Target, a mitochondrial-like single-stranded DNA-binding protein (isoform X1) from Comatulida: MLRRSLIWVVAQRWMSSEPTRVEKSVNKVVLIGRIGREPEMRGSQENPCTAFPLATSENFKDKTGEYQQKTQWHRIVIFRPWLKDTVYTYAKKGSRIYLEGKIEYGQYTDDDGNTNFTTSVVADDVIFLDHRSGWTYWLE

Starting binder, a 116-residue nanobody numbered sequentially along its chain: QVQLVESGGGLVRTGGSLRLSCAASGSDARFYVYKWYRQAPGLQREWIATIFPNGKTEYASSVEGRFTGSRENEETVYLYLNNLEPEDTAVYYCEVLNLLTEEPYWGQGTQVTVSS

Backbone model:
């Protein structure tokens, strides 16, 4: 299962239309978190991407007054050629990264014929924050 | 500048095998991604394999199971072409992508001809 339908559907939407000049809008996501699984190469041969889940965590006070930790998982995809290859090569499970990108919505039909809706962050920049697990200073 | 040398092409019968090599020298070799492409006459250039600095490999579906890439060291990769068919006849190119500098380099290509 090297190529997941989710990534294919997201890539298809990116390729479906030519942008025109429109009213200004902003679609920006900034995250710092930890990579939850080894990044994978996904997508079509014409539009490959690197994909991985990213965890962010926060504390909150529950209804009983106790502090709890809530972890949220974000679907990250990277299409930019140099960035996708760098992240695919050097990022590992547990790598701490900063990223900037945009939120994208997609859908796919699974093997059972069900429509599934997806949310992804398409990353435009990634900075490794943990020097031992990512892009390193070994040239130093 | 990166010095890039491809070799290993030639004439082979259907069902035969070849080993292509791509050697790229440079001080940044540990950051090199090696990508293999082929181009048959009258067709668009087709990506077929990628060999990453950490040894991971990816293959086009058209060659998966028959072609195997390996990294001999930072400066040399091989592409093993097995069970060749006439449709595999093409010029095979090596591209080196330097992830540190974001600079690509291309080889001159090596001819592979598969006879029936």
């Amino acid at each position: 299962m090297l190529r997941r339908s989710l990534i294919w559907v997201v890539a298809q939407r990116w390729m479906s239309s030519e942008p025109t000049r429109v009213e200004k809008s902003v679609n920006k996501v900034v995250l710092i978190g930890r990579i939850g699984r080894e990044p994978e190469m996904r997508g079509s041969q014409e539009n490959p991407c690197t994909a991985f889940p990213l965890a962010t965590s926060e504390n909150f006070k529950d209804k009983t007054g106790e502090y709890q930790q809530k972890t949220q998982w974000h679907r990250i995809v990277i299409f930019r050629p140099w960035l996708k290859d760098t992240v695919y090569t050097y990022a590992k499970k547990g790598s701490r990264i900063y990223l900037e990108g945009k939120i994208e919505y997609g859908q796919y039909t699974d093997d059972d014929g069900n429509t599934n809706f997806t949310t992804s962050v398409v990353a435009d920049d990634v900075i490794f924050l943990d020097h031992r697990s990512g892009w390193t200073y070994w040239l130093e | 500048q990166v010095q890039l040398v491809e070799s290993g092409g030639g004439l082979v019968r259907t069902g035969g095998s070849l080993r292509l090599s791509c050697a790229a020298s440079g001080s940044d070799a540990r950051f090199y991604v090696y990508k293999w492409y082929r181009q048959a006459p009258g067709l668009q250039r087709e990506w077929i394999a990628t060999i990453f600095p950490n040894g991971k490999t990816e293959y086009a579906s058209s060659v998966e199971g028959r072609f195997t890439g390996s990294r001999e060291n930072e400066e040399t990769v091989y592409l093993y072409l097995n069970n060749l068919e006439p449709e595999d006849t093409a010029v095979y190119y090596c591209e080196v992508l330097n992830l540190l500098t974001e600079e690509p380099y291309w080889g001159q290509g090596t001819q592979v001809t598969v006879s029936s």

The site on the target comprises helical residues K84, D85, T86, Y88, T89, Y90, W135 and W138, strand residues E40 and M41, and loop residues E38, P39, Q45 and W82. The starting nanobody cannot be placed on the target with confidence. All structures and binding effects here are computed, and none is an experimental finding.

Following F52->Y in CDR2, the target is predicted to be bound better than by the starting design. A defined complex emerges, with Y52 against the target's D85 and Y88. Tyrosine keeps the ring and adds a hydroxyl, which plausibly suits a neighboring carboxylate. This variant becomes the current lead.

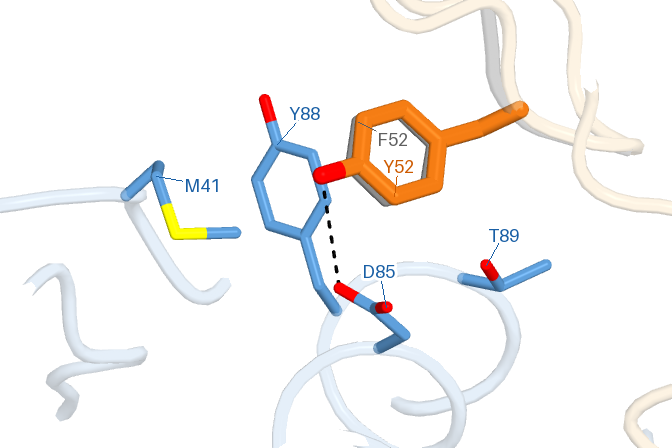
F52->Y beside target D85 and Y88, with the old side chain gray, the new one orange and target residues blue. In every panel, a dashed line is a polar contact in that particular model; the description keeps to bonds found in a majority of the models.

P53->D in CDR2 with L99->P in CDR3 has a strongly unfavorable predicted effect. In the lead, P53 rests on target T89 and L99 on target W82 and D85, but the variant has no reliable placement. Adding charge at one nonpolar contact or constraining the backbone at the other could each be responsible.

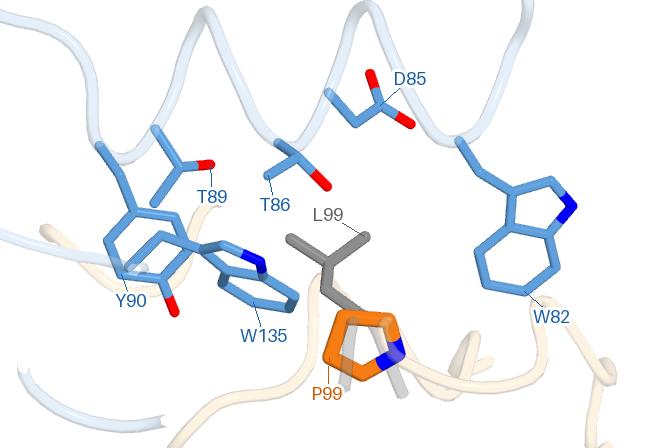
L99->P overlaid on the earlier pose, with target W82, D85 and W135.

R30->Y in CDR1 with Y52->P, versus the current lead, is predicted to be much weaker. R30 lay against target W138 and Y52 against D85 and Y88, and the binding mode is now uncertain. Losing the ring at 52 is a likely cost, though the changes are not separated.

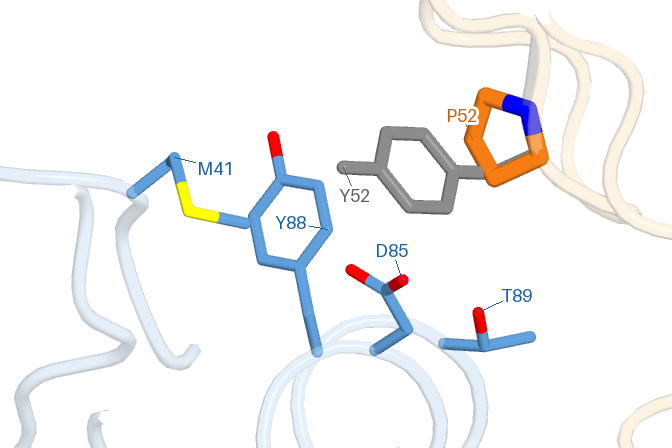
Y52->P overlaid on the earlier pose, with target D85 and Y88.

Upon N98->D in CDR3, the modelled complex forms about as readily. Both side chains only graze target W82, so a similarly sized polar residue seems tolerated. The lead keeps N98.

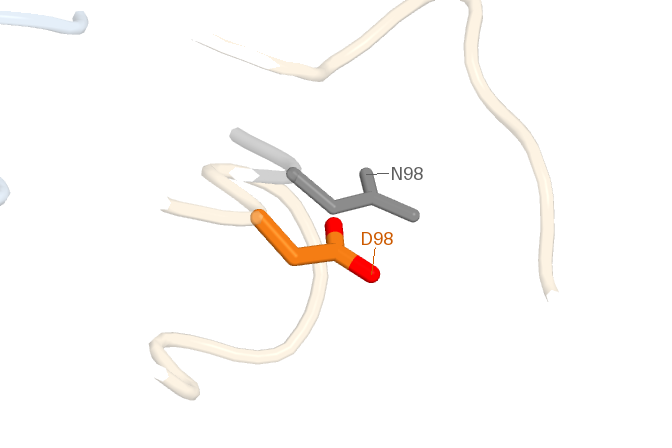
N98->D, with no target residue near enough to draw.

The computed verdict on P53->S with N54->S in CDR2 is greatly reduced binding. Both original residues lean on target T89, and N54 also hydrogen-bonds to its backbone. With two serines, no clear pose remains, perhaps because the loop loses both proline's rigidity and asparagine's reach.

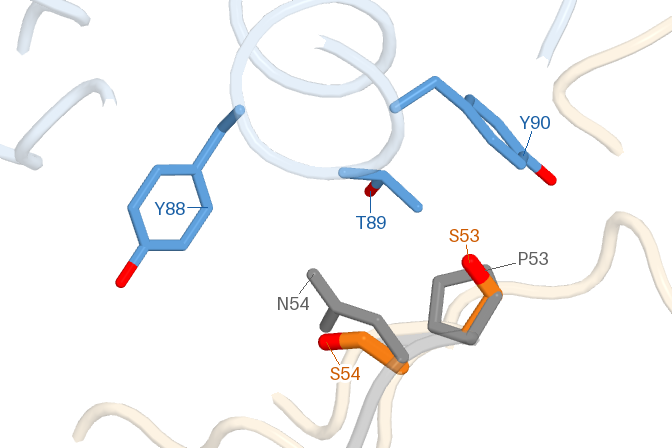
P53->S and N54->S overlaid on the earlier pose, with target Y88, T89 and Y90.

With R30->W and CDR2's K56->F applied, predicted binding falls sharply. R30 contacted target W138, while K56 formed a salt bridge with target E38 and lay along Y88. The variant cannot be placed reliably. Phenylalanine cannot replace that charge pairing, although the bulk at 30 may also matter.

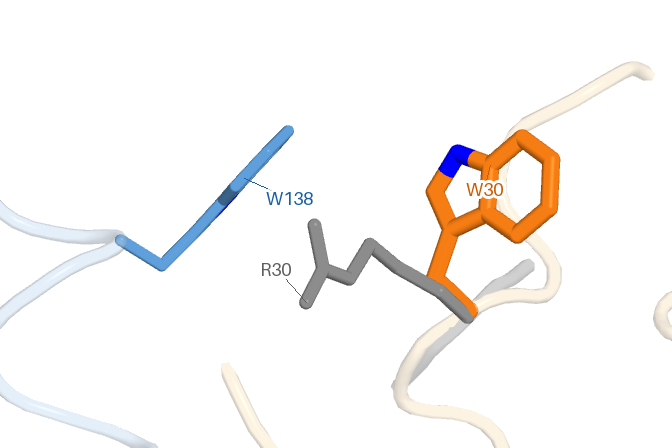
R30->W overlaid on the earlier pose, with target W138.

Following K56->R with CDR3's E103->T, the target is expected to be bound better than by the current lead. R56 preserves the E38 salt bridge and Y88 packing, and adds hydrogen bonds to the target backbone at P39 and Y88. Position 103 only brushes target W82 either way, and a like-charge approach between binder K35 and target K84 disappears. Arginine's extra donors offer the clearest explanation, though neither change is tested alone. Both carry forward.

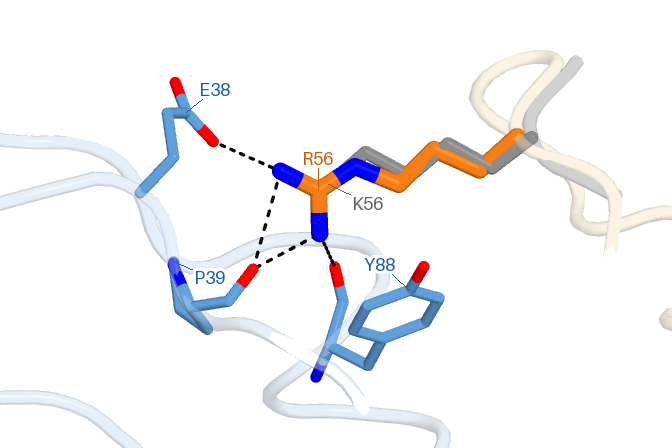
K56->R with target E38, P39 and Y88.

R56->I with E58->V in CDR2 is strongly unfavorable for predicted binding, and the pose becomes uncertain. Isoleucine can supply neither R56's salt bridge to target E38 nor its hydrogen bonds. Valine likewise cannot make the hydrogen bond to target Y88 formed by E58, which also touched M41.

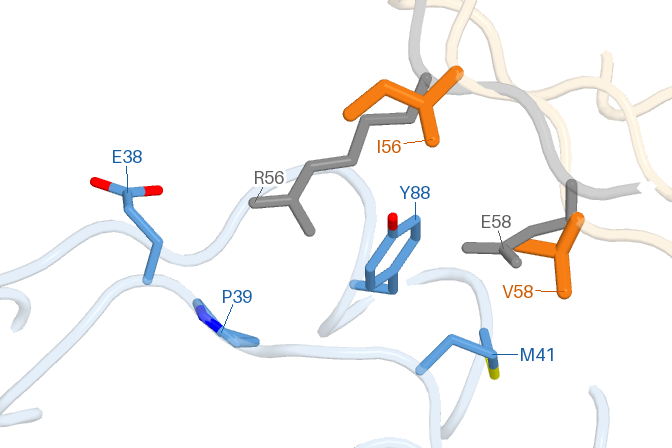
R56->I and E58->V with target E38, P39, M41 and Y88.

E58->V with CDR3's P104->N, set against the current lead, is computed to be stronger. V58 keeps the contact with target M41 and trades the Y88 hydrogen bond for nonpolar packing, which plausibly suits both neighbors. N104 touches target W82 less than proline did. Binder R30 loses a backbone hydrogen bond to target Y90, and binder L99 loses its W82 contact. Credit cannot be divided, but V58 is evidently acceptable, pointing to R56->I as the previous variant's problem. Both changes join the lead.

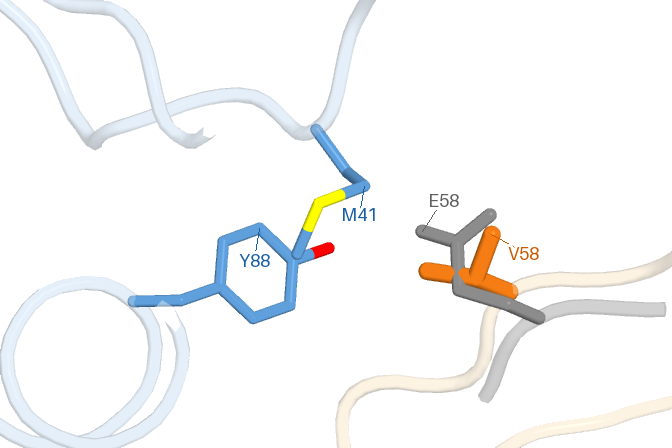
E58->V with target M41 and Y88.

Upon L97->F with L99->I in CDR3, the modelled complex forms far less readily. L97 sat against target W82 and L99 against D85 and W135, whereas the variant has no dependable pose. Both replacements are hydrophobic, so shape is the likelier issue: more bulk at 97, or branching nearer the backbone at 99.

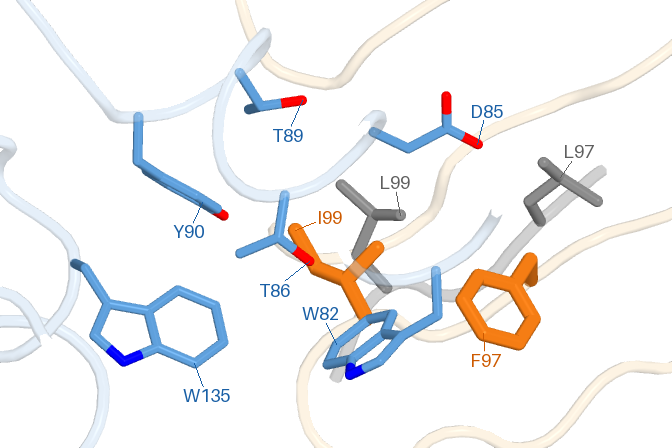
L97->F and L99->I with target W82, D85 and W135.

The predicted verdict on N98->L is greatly reduced binding. Contact with target W82 stays marginal, and binder N54 and S61 even gain hydrogen bonds to the target's Y88 backbone and Q45, respectively. The contacts do not explain this result. Since aspartate was tolerated, a small polar side chain may help shape CDR3.

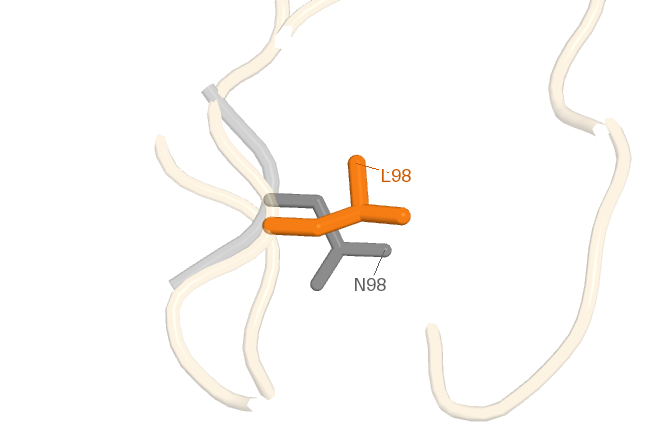
N98->L, with no target residue within drawing range.

With N98->P and L100->P applied in CDR3, binding is expected to drop steeply. N98 was peripheral, but L100 pressed against target W138, and the variant's placement is unresolved. Two prolines remove backbone donors and may distort the loop.

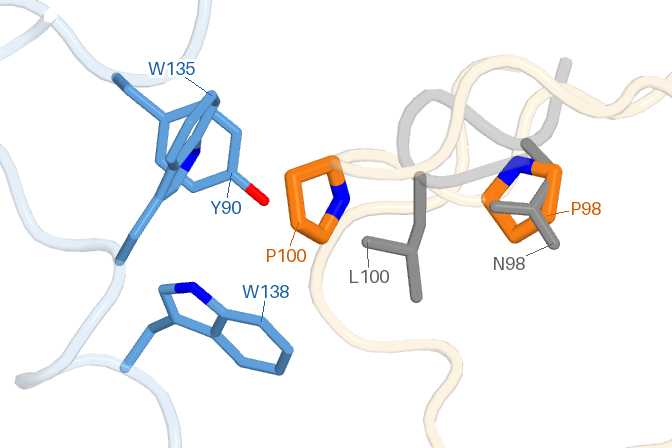
N98->P and L100->P with target Y90, W135 and W138.

Following N54->S with L100->W, the target is predicted to be bound far worse than by the current lead. S54 loses the hydrogen bond to target T89 and hardly reaches that residue. W100 meets target W135 and Y137 instead of W138. Binder F31 also loses W138, and binder S61 loses its backbone hydrogen bond to target Q45. Both variants containing S54 fare badly, though neither isolates it.

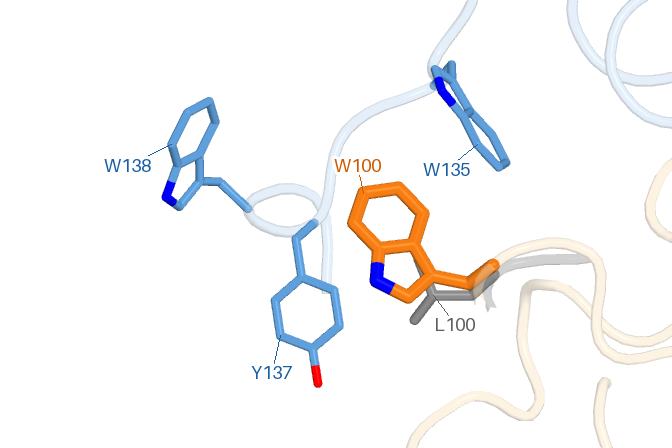
L100->W with target W135, Y137 and W138.

R30->V with T103->G has an unfavorable computed effect. R30 now only skims target Y90, G134, Y137 and W138, and valine retains just the light Y90 contact. Position 103 stays at the fringe of target W82. Lost peripheral contacts or a looser CDR3 could contribute, but the contacts settle little.

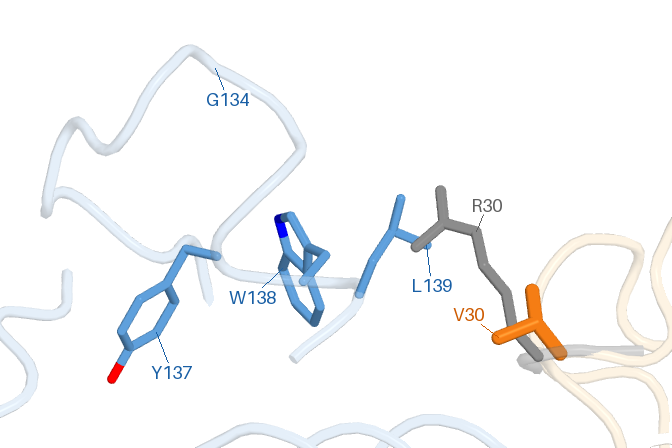
R30->V with target G134, Y137 and W138.

Y52->T with L97->Y, compared with the current lead, is predicted to be much weaker, with no trustworthy pose. Y52 hydrogen-bonded to target D85 and lay against D85 and Y88, and threonine is probably too short to do the same. At 97, a ring again replaces the leucine beside target W82, so crowding is also possible.

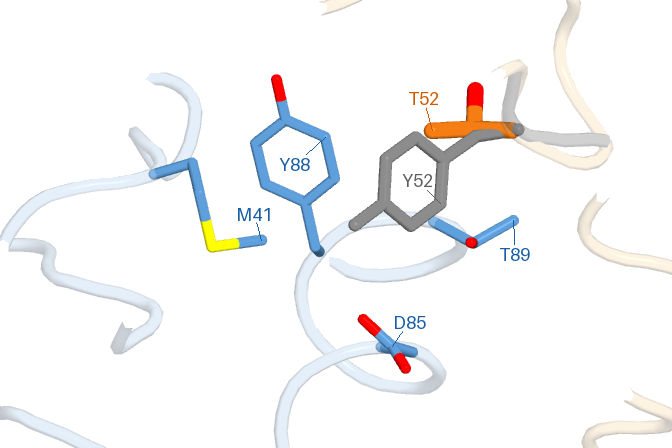
Y52->T overlaid on the earlier pose, with target D85 and Y88.

Upon T57->V in CDR2 with L97->G, the modelled complex forms more readily. Neither residue at 57 makes lasting target contact. G97 largely gives up target W82, while binder L99 regains it and binder S61 gains a hydrogen bond to target Q45. Removing bulk at 97 may let CDR3 settle, consistent with the poor showing of both aromatic variants there, though V57 could contribute indirectly. Both changes are kept.

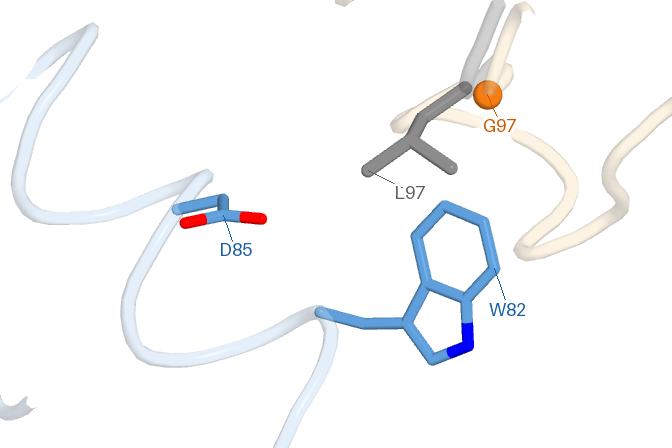
L97->G with target W82 and D85.

This last variant is the best overall, with a confidently modelled interface and far better predicted binding than the start. It carries F52->Y, K56->R, T57->V, E58->V, L97->G, E103->T and P104->N.

Final sequence: QVQLVESGGGLVRTGGSLRLSCAASGSDARFYVYKWYRQAPGLQREWIATIYPNGRVVYASSVEGRFTGSRENEETVYLYLNNLEPEDTAVYYCEVGNLLTETNYWGQGTQVTVSS

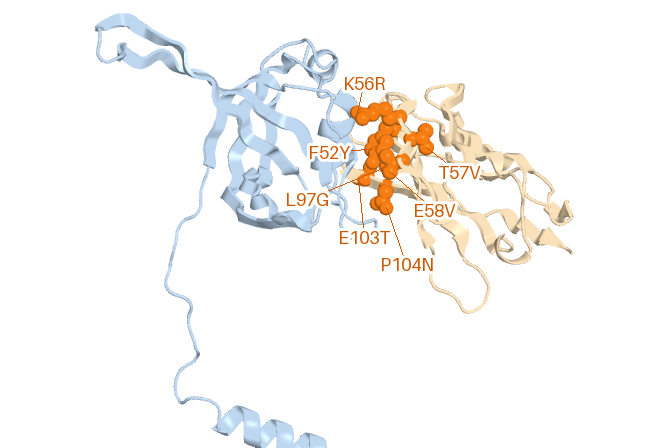
The final complex, with the target pale blue, the binder pale orange and side chains differing from the start as orange spheres.

The predictions favor a CDR2 fitted around the target's D85, Y88 and T89. That means tyrosine at 52 for packing and a hydrogen bond to D85, with P53 and N54 against T89. Position 56 suits a long, positive donor, best arginine, reaching target E38, P39 and Y88, while valine at 58 covers target M41 and Y88.

On the target's aromatic patch, the models favor binder F31 against Y90, W135 and W138, and L99 against W82, D85 and W135. Binder E102 and N104 also flank W82, and framework W47 and S61 hold target Q45. Of these, only 99 and 104 are varied. Position 97 appears to suit a minimal residue, and 98 a small polar one.

The predictions disfavor leucine at 98. With less certainty, because the changes come in pairs, they also argue against losing the ring at 52 or the charge at 56, replacing R30 or P53, shortening N54, altering L99, placing rings at 97 or 100, and adding prolines at 98 to 100.